The target is the spore coat protein U domain-containing protein from Aliidiomarina minuta.

Target sequence: MKKLTLALAVSALVAGSSALAQTSDTVTFSGSIPAMCTLNLNDLLAPGALDLSAGAAFQKVAGVGIWCNDGLGFADVTYTTNTPGGGHGLIGLVTGDTIQYEGRVQGIGGSVYVPPINGATVSQIAGNNMAGNHVYSDLEIRPNTNGFEAADTYTGVIDISVAPQ

Starting minibinder sequence: GEIQFRKRKDHVEIRMSGASESLFEKVKEVGRKYPGVEVELEPEPGSPPGIYEIFVYIPASTPLAEIRRVIAEVVAEFDAYEAQ

All structures here are computed, and every gain, loss or unchanged result is an estimate rather than a measurement.

The first design carries L64→M in the binder's second helix and is predicted to be neutral. Methionine rests against target loop residues G71 and L72 as leucine does, so one flexible nonpolar side chain appears to stand in for another. The starting sequence remains the template, the leading design on which each replacement is made and against which it is judged.

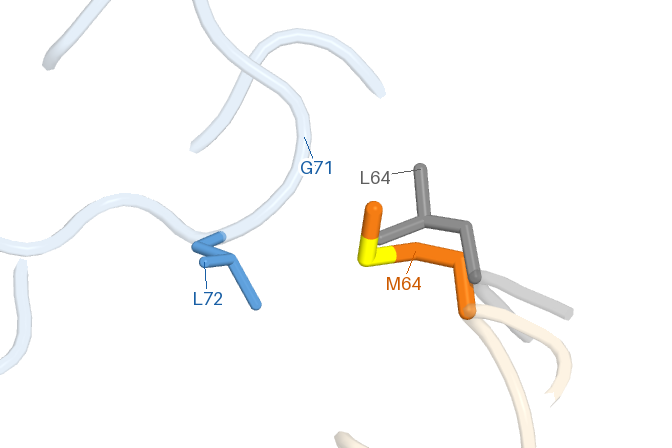
L64→M beside target G71 and L72, with the old side chain in gray, the new one in orange and target residues in blue. The close-ups each come from a single predicted structure, whose polar contacts are dashed; only those that persist from model to model count as bonds in the text.

L64→N ranks higher and becomes the template. Asparagine keeps the contacts with G71 and L72, but other binder residues shift: F5 gains contact with target S123 and Q124, and R68 leaves target M130 and hydrogen-bonds to the L72 backbone. The smaller, polar side chain may let the binder settle more favorably against the loop.

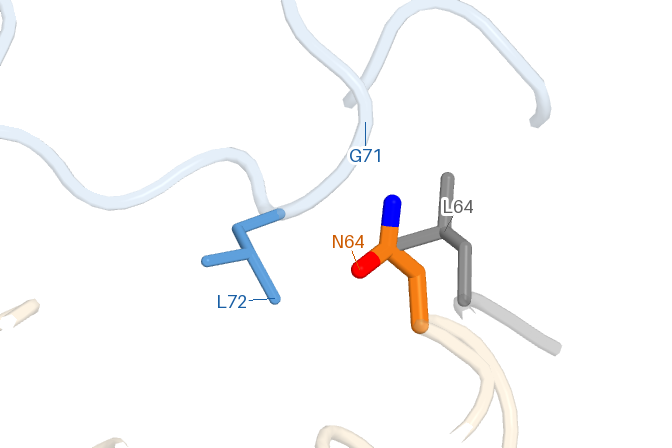
L64→N with target G71 and L72.

I67→L, one turn along the helix, is predicted to be deleterious. Both isomers touch target L72, but with leucine, binder Q4 loses a hydrogen bond to S123, F5 loses Q124 and V75 loses G109. Moving the side-chain branch may disturb how the whole binder sits. I67 is retained.

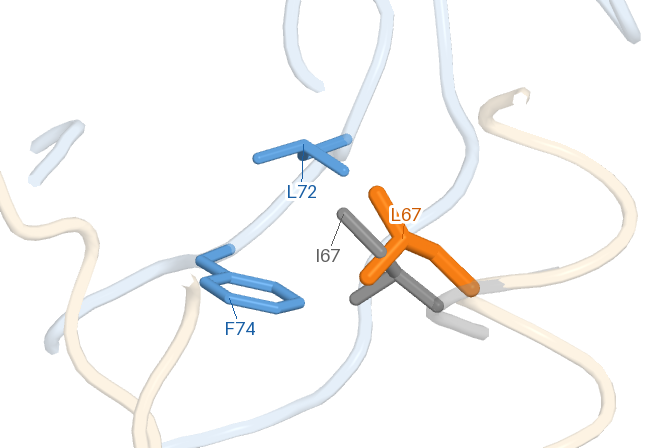
I67→L with target L72 and F74.

With R68→K, the design scores far below the template. Arginine hydrogen-bonds to the target backbone at L72 and A126, whereas the lysine variant cannot be placed reliably on the target. Since the positive charge is preserved, the loss probably reflects the reach and spread of hydrogen-bond donors that the guanidinium group provides.

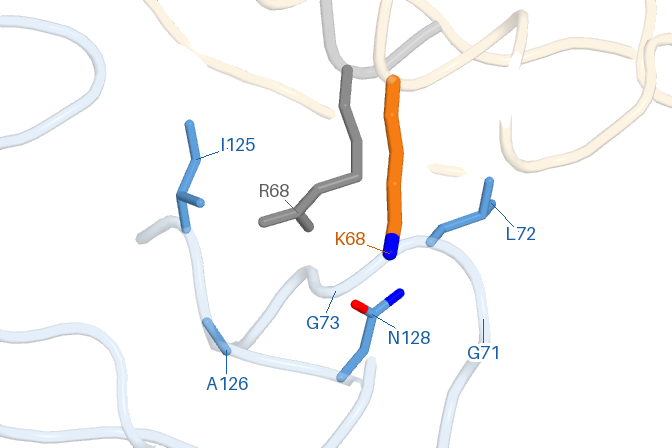
R68→K with target G71, L72, G73, I125, A126 and N128.

R6→H, in the binder's first strand, leaves the ranking essentially unchanged. Arginine forms a salt bridge with target D76 and lies against Q165, while histidine only grazes F74 and Q165. The salt bridge thus seems to contribute little, as is common for ion pairs that compete with water. The template keeps R6.

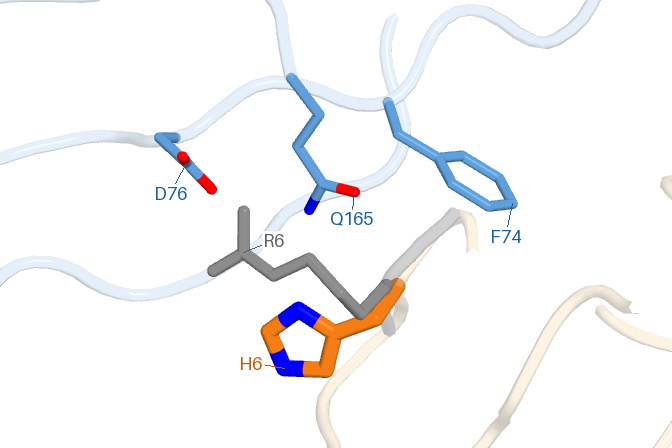
R6→H with target F74, D76 and Q165.

I71→V in the second helix is expected to give a much stronger binder and is carried forward. Valine meets the same hydrophobic target residues as isoleucine, F74 and I125, so the contacts alone do not explain the gain. One possibility is that removing a carbon relieves crowding at this patch.

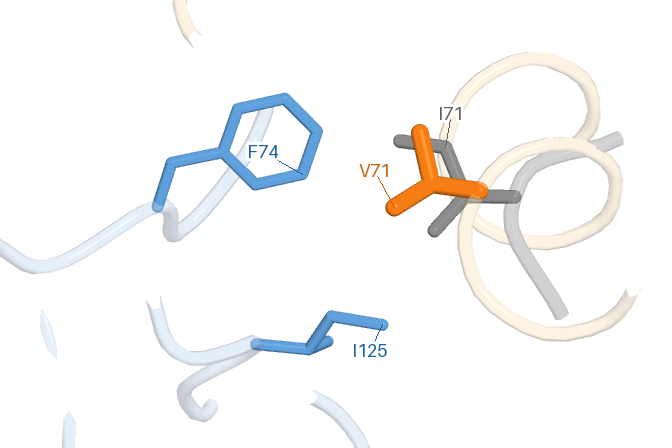
I71→V with target F74 and I125.

The first-strand replacement Q4→N scores about level with the new template and is not adopted. Glutamine hydrogen-bonds to the backbone of target T121 and S123, bonds further to S123 and rests against V122. The shorter asparagine only brushes these residues, which suggests that the glutamine's interactions are dispensable.

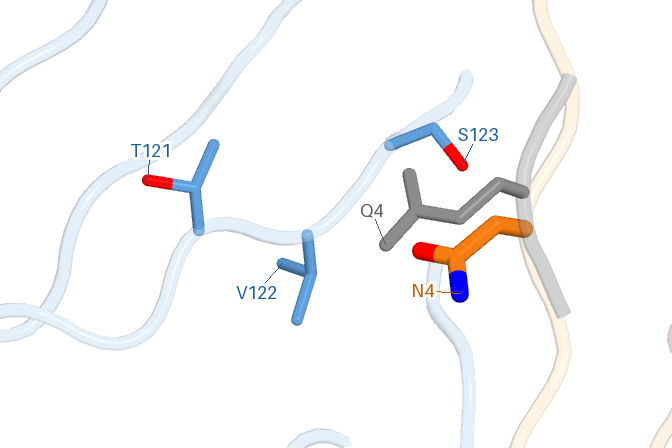
Q4→N with target T121, V122 and S123.

F5→W + N64→V ranks lower. Tryptophan preserves the phenylalanine's contacts with target F74, S123, Q124 and I125, along with its backbone hydrogen bonds to S123 and Q165. Valine at binder position 64 keeps L72 but loses G71. Either the bulkier ring or the altered loop contact could be responsible, and neither replacement is kept.

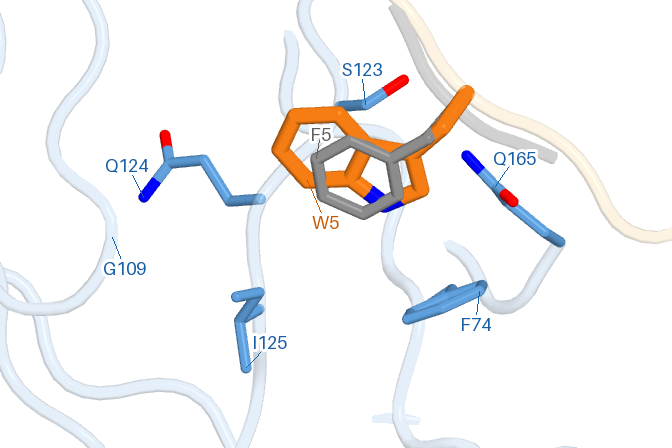
F5→W with target F74, G109, S123, Q124, I125 and Q165.

F5→Y alone is predicted to be deleterious. Tyrosine retains the phenylalanine's contacts and adds hydrogen bonds to the target backbone at S123, Q124 and I125. These may fail to repay the cost of stripping water from a hydroxyl group and fitting it into the site. The template retains F5.

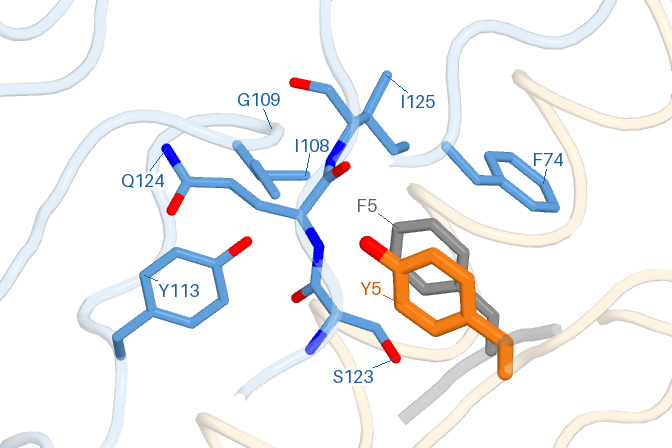
F5→Y with target F74, I108, G109, Y113, S123, Q124 and I125.

The combination E2→L + F5→Y also scores below the template. Binder position 2 lies in a loop and has no lasting target contact as either glutamate or leucine, while tyrosine makes the same added hydrogen bonds as before. Because F5→Y is unfavorable by itself, it is the likely cause, and E2→L does not rescue it.

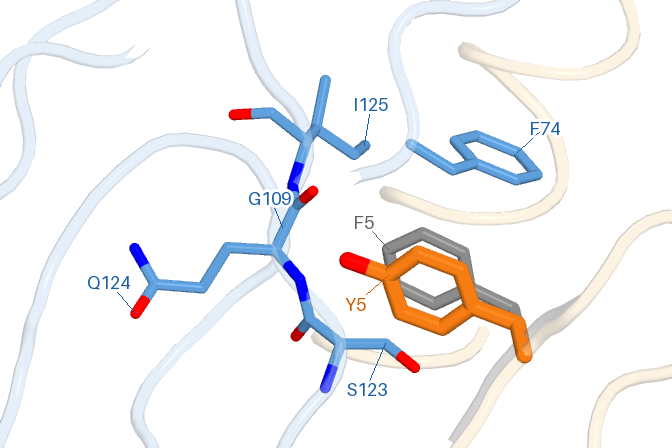
F5→Y with target F74, G109, S123, Q124 and I125.

Q4→R + F5→A is expected to be a much weaker binder. Arginine touches target V122 but loses the glutamine's hydrogen bonds. Alanine still meets F74 and I125, yet gives up the packing against S123 and Q124 and the backbone bond to Q165, although binder K7 gains such a bond. Given the tolerance for Q4→N, loss of the ring is the more plausible cause, but the pair does not separate the effects.

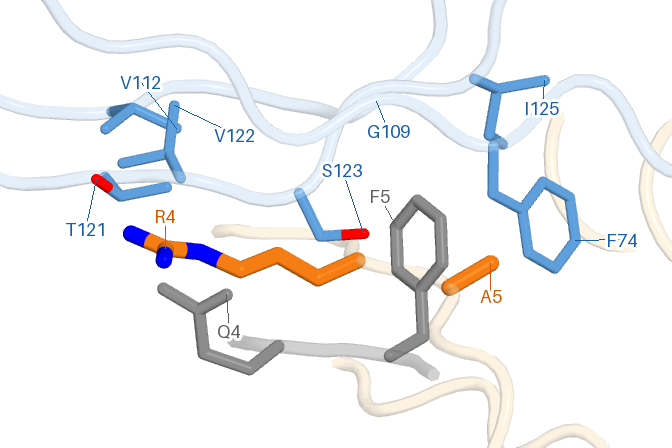
Q4→R + F5→A with target F74, G109, V112, T121, V122, S123 and I125.

E82→I, near the end of the second helix, has no appreciable predicted effect. Neither side chain engages the target consistently, so exchanging a charge for a hydrophobic group apparently offers nothing here. The template is unchanged.

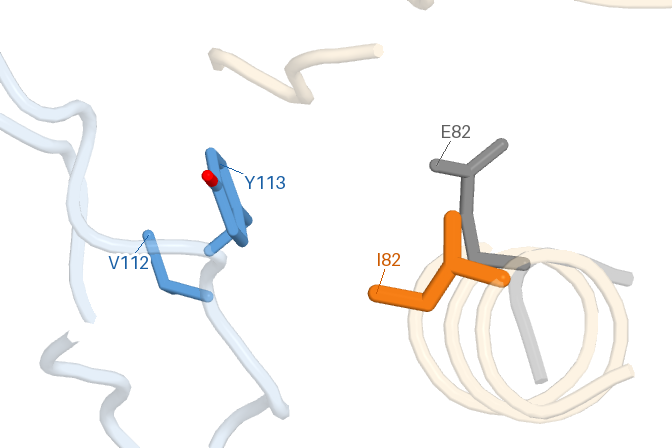
E82→I with target V112 and Y113.

I3→R + T62→I scores above the template, and both replacements are carried forward. In the first strand, I3 only skims target S111, whereas the long, polar arginine hydrogen-bonds to the S123 backbone. Binder loop position 62 has no stable target contact before or after. The new bond is a reasonable explanation, though a contribution from I62 cannot be excluded.

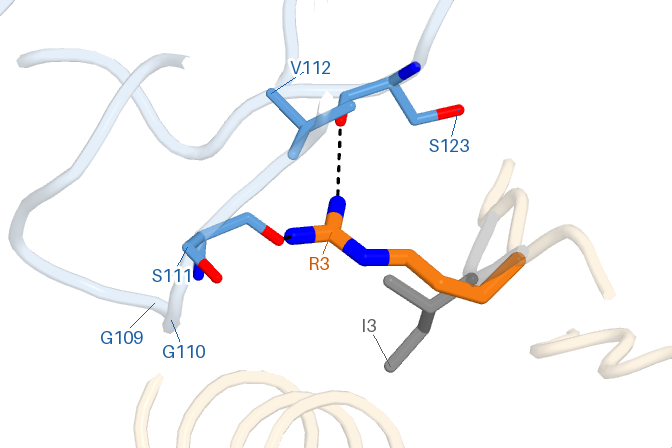
I3→R with target G109, G110, S111, V112 and S123.

On this template, R3→M is predicted to be deleterious and is dropped. Methionine is also long and flexible, but its side chain cannot donate a hydrogen bond, and it makes no persistent target contact. With I62 held constant, the result supports a contribution from the arginine itself, probably through its bond to S123.

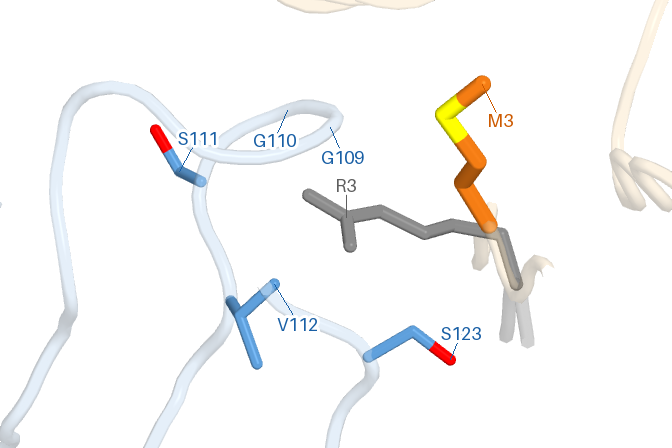
R3→M with target G109, G110, S111, V112 and S123.

N64→F + A72→V, both in the binder's second helix, ranks below the template. Phenylalanine contacts target G71 and L72 as asparagine does, and valine turns the alanine's marginal contact with I125 into firmer packing. The contacts do not account for the decline. Added bulk at either position may hinder the helix's fit, and both replacements are discarded.

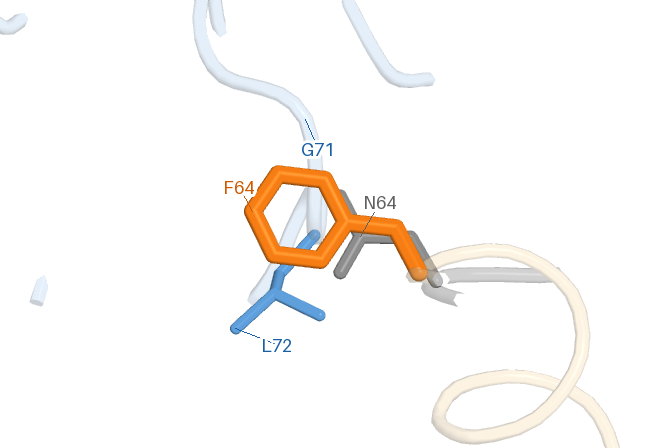
N64→F with target G71 and L72.

For F5→V, the predicted effect is strongly deleterious. The phenylalanine spans target F74 and S123 to I125, whereas the valine design yields no trustworthy binding arrangement. A small branched side chain presumably cannot fill the space occupied by the ring, in line with the decline in the design containing F5→A.

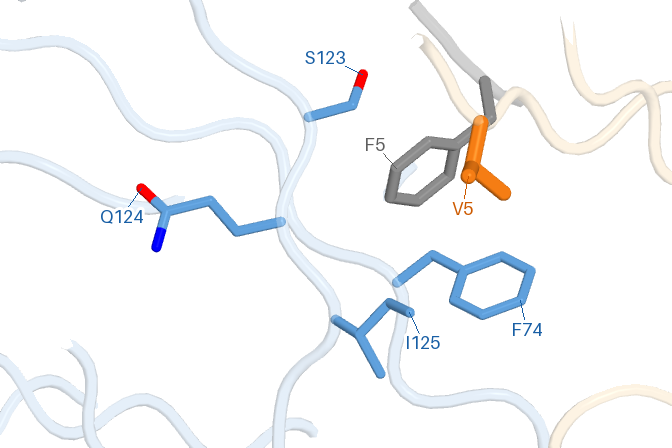
F5→V with target F74, S123, Q124 and I125.

R3→L is expected to give a weaker binder, so R3 stays. Leucine makes only glancing contact with target S123 and lacks the arginine's bond to its backbone. As with methionine, a nonpolar side chain appears poorly matched to a site that offers a hydrogen-bond acceptor.

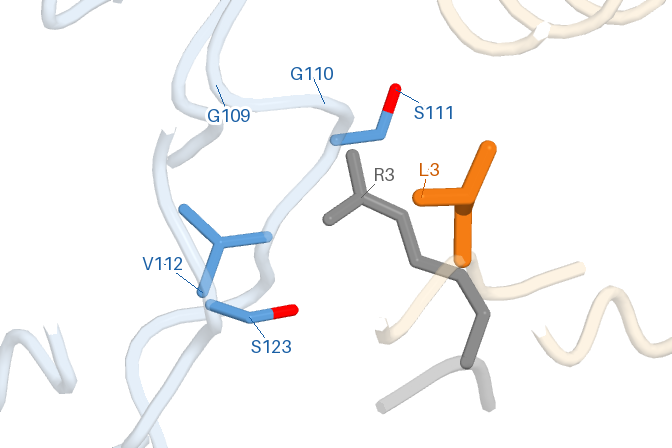
R3→L with target G109, G110, S111, V112 and S123.

The best design overall carries I3→R + T62→I + L64→N + I71→V. It ranks far above the starting binder, and its interface is predicted with confidence.

Final sequence: GERQFRKRKDHVEIRMSGASESLFEKVKEVGRKYPGVEVELEPEPGSPPGIYEIFVYIPASIPNAEIRRVVAEVVAEFDAYEAQ

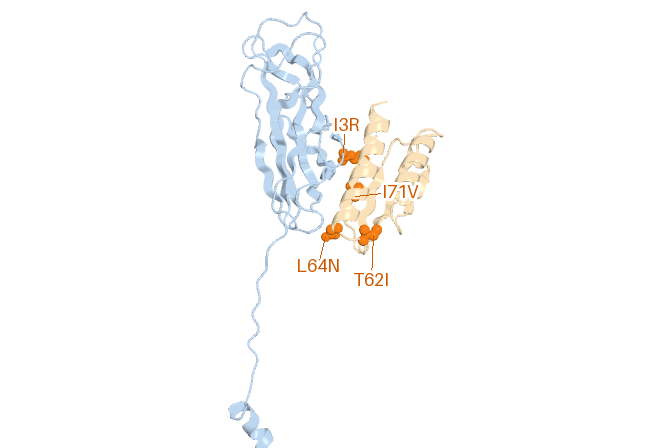
The final complex, with the target in pale blue, the binder in pale orange and side chains that differ from the start as orange spheres.

For this target, the predictions favor a binder whose first strand forms backbone hydrogen bonds with S123 and Q165, and whose second helix lies against the G71–L72 loop and the F74/I125 patch. That patch is best served by phenylalanine at binder position 5 and the compact valine at 71. Along the loop, the preferred binder residues are the small, polar asparagine at 64, isoleucine at 67 and arginine at 68. Arginine is also favored at 3 and, like R68, bonds to the target backbone. Binder positions 4, 6 and 82 tolerate the single replacements tried, and the value of I62 is unresolved.

The predictions argue against shrinking F5 or adding a hydroxyl to it, against lysine at 68 or leucine at 67, and against nonpolar residues at 3. Tryptophan at 5, valine or phenylalanine at 64 and valine at 72 are doubtful, though each appears only in combination. Similar chemistry does not ensure a similar predicted result here, and extra hydrogen bonds or closer packing do not by themselves raise a design's rank.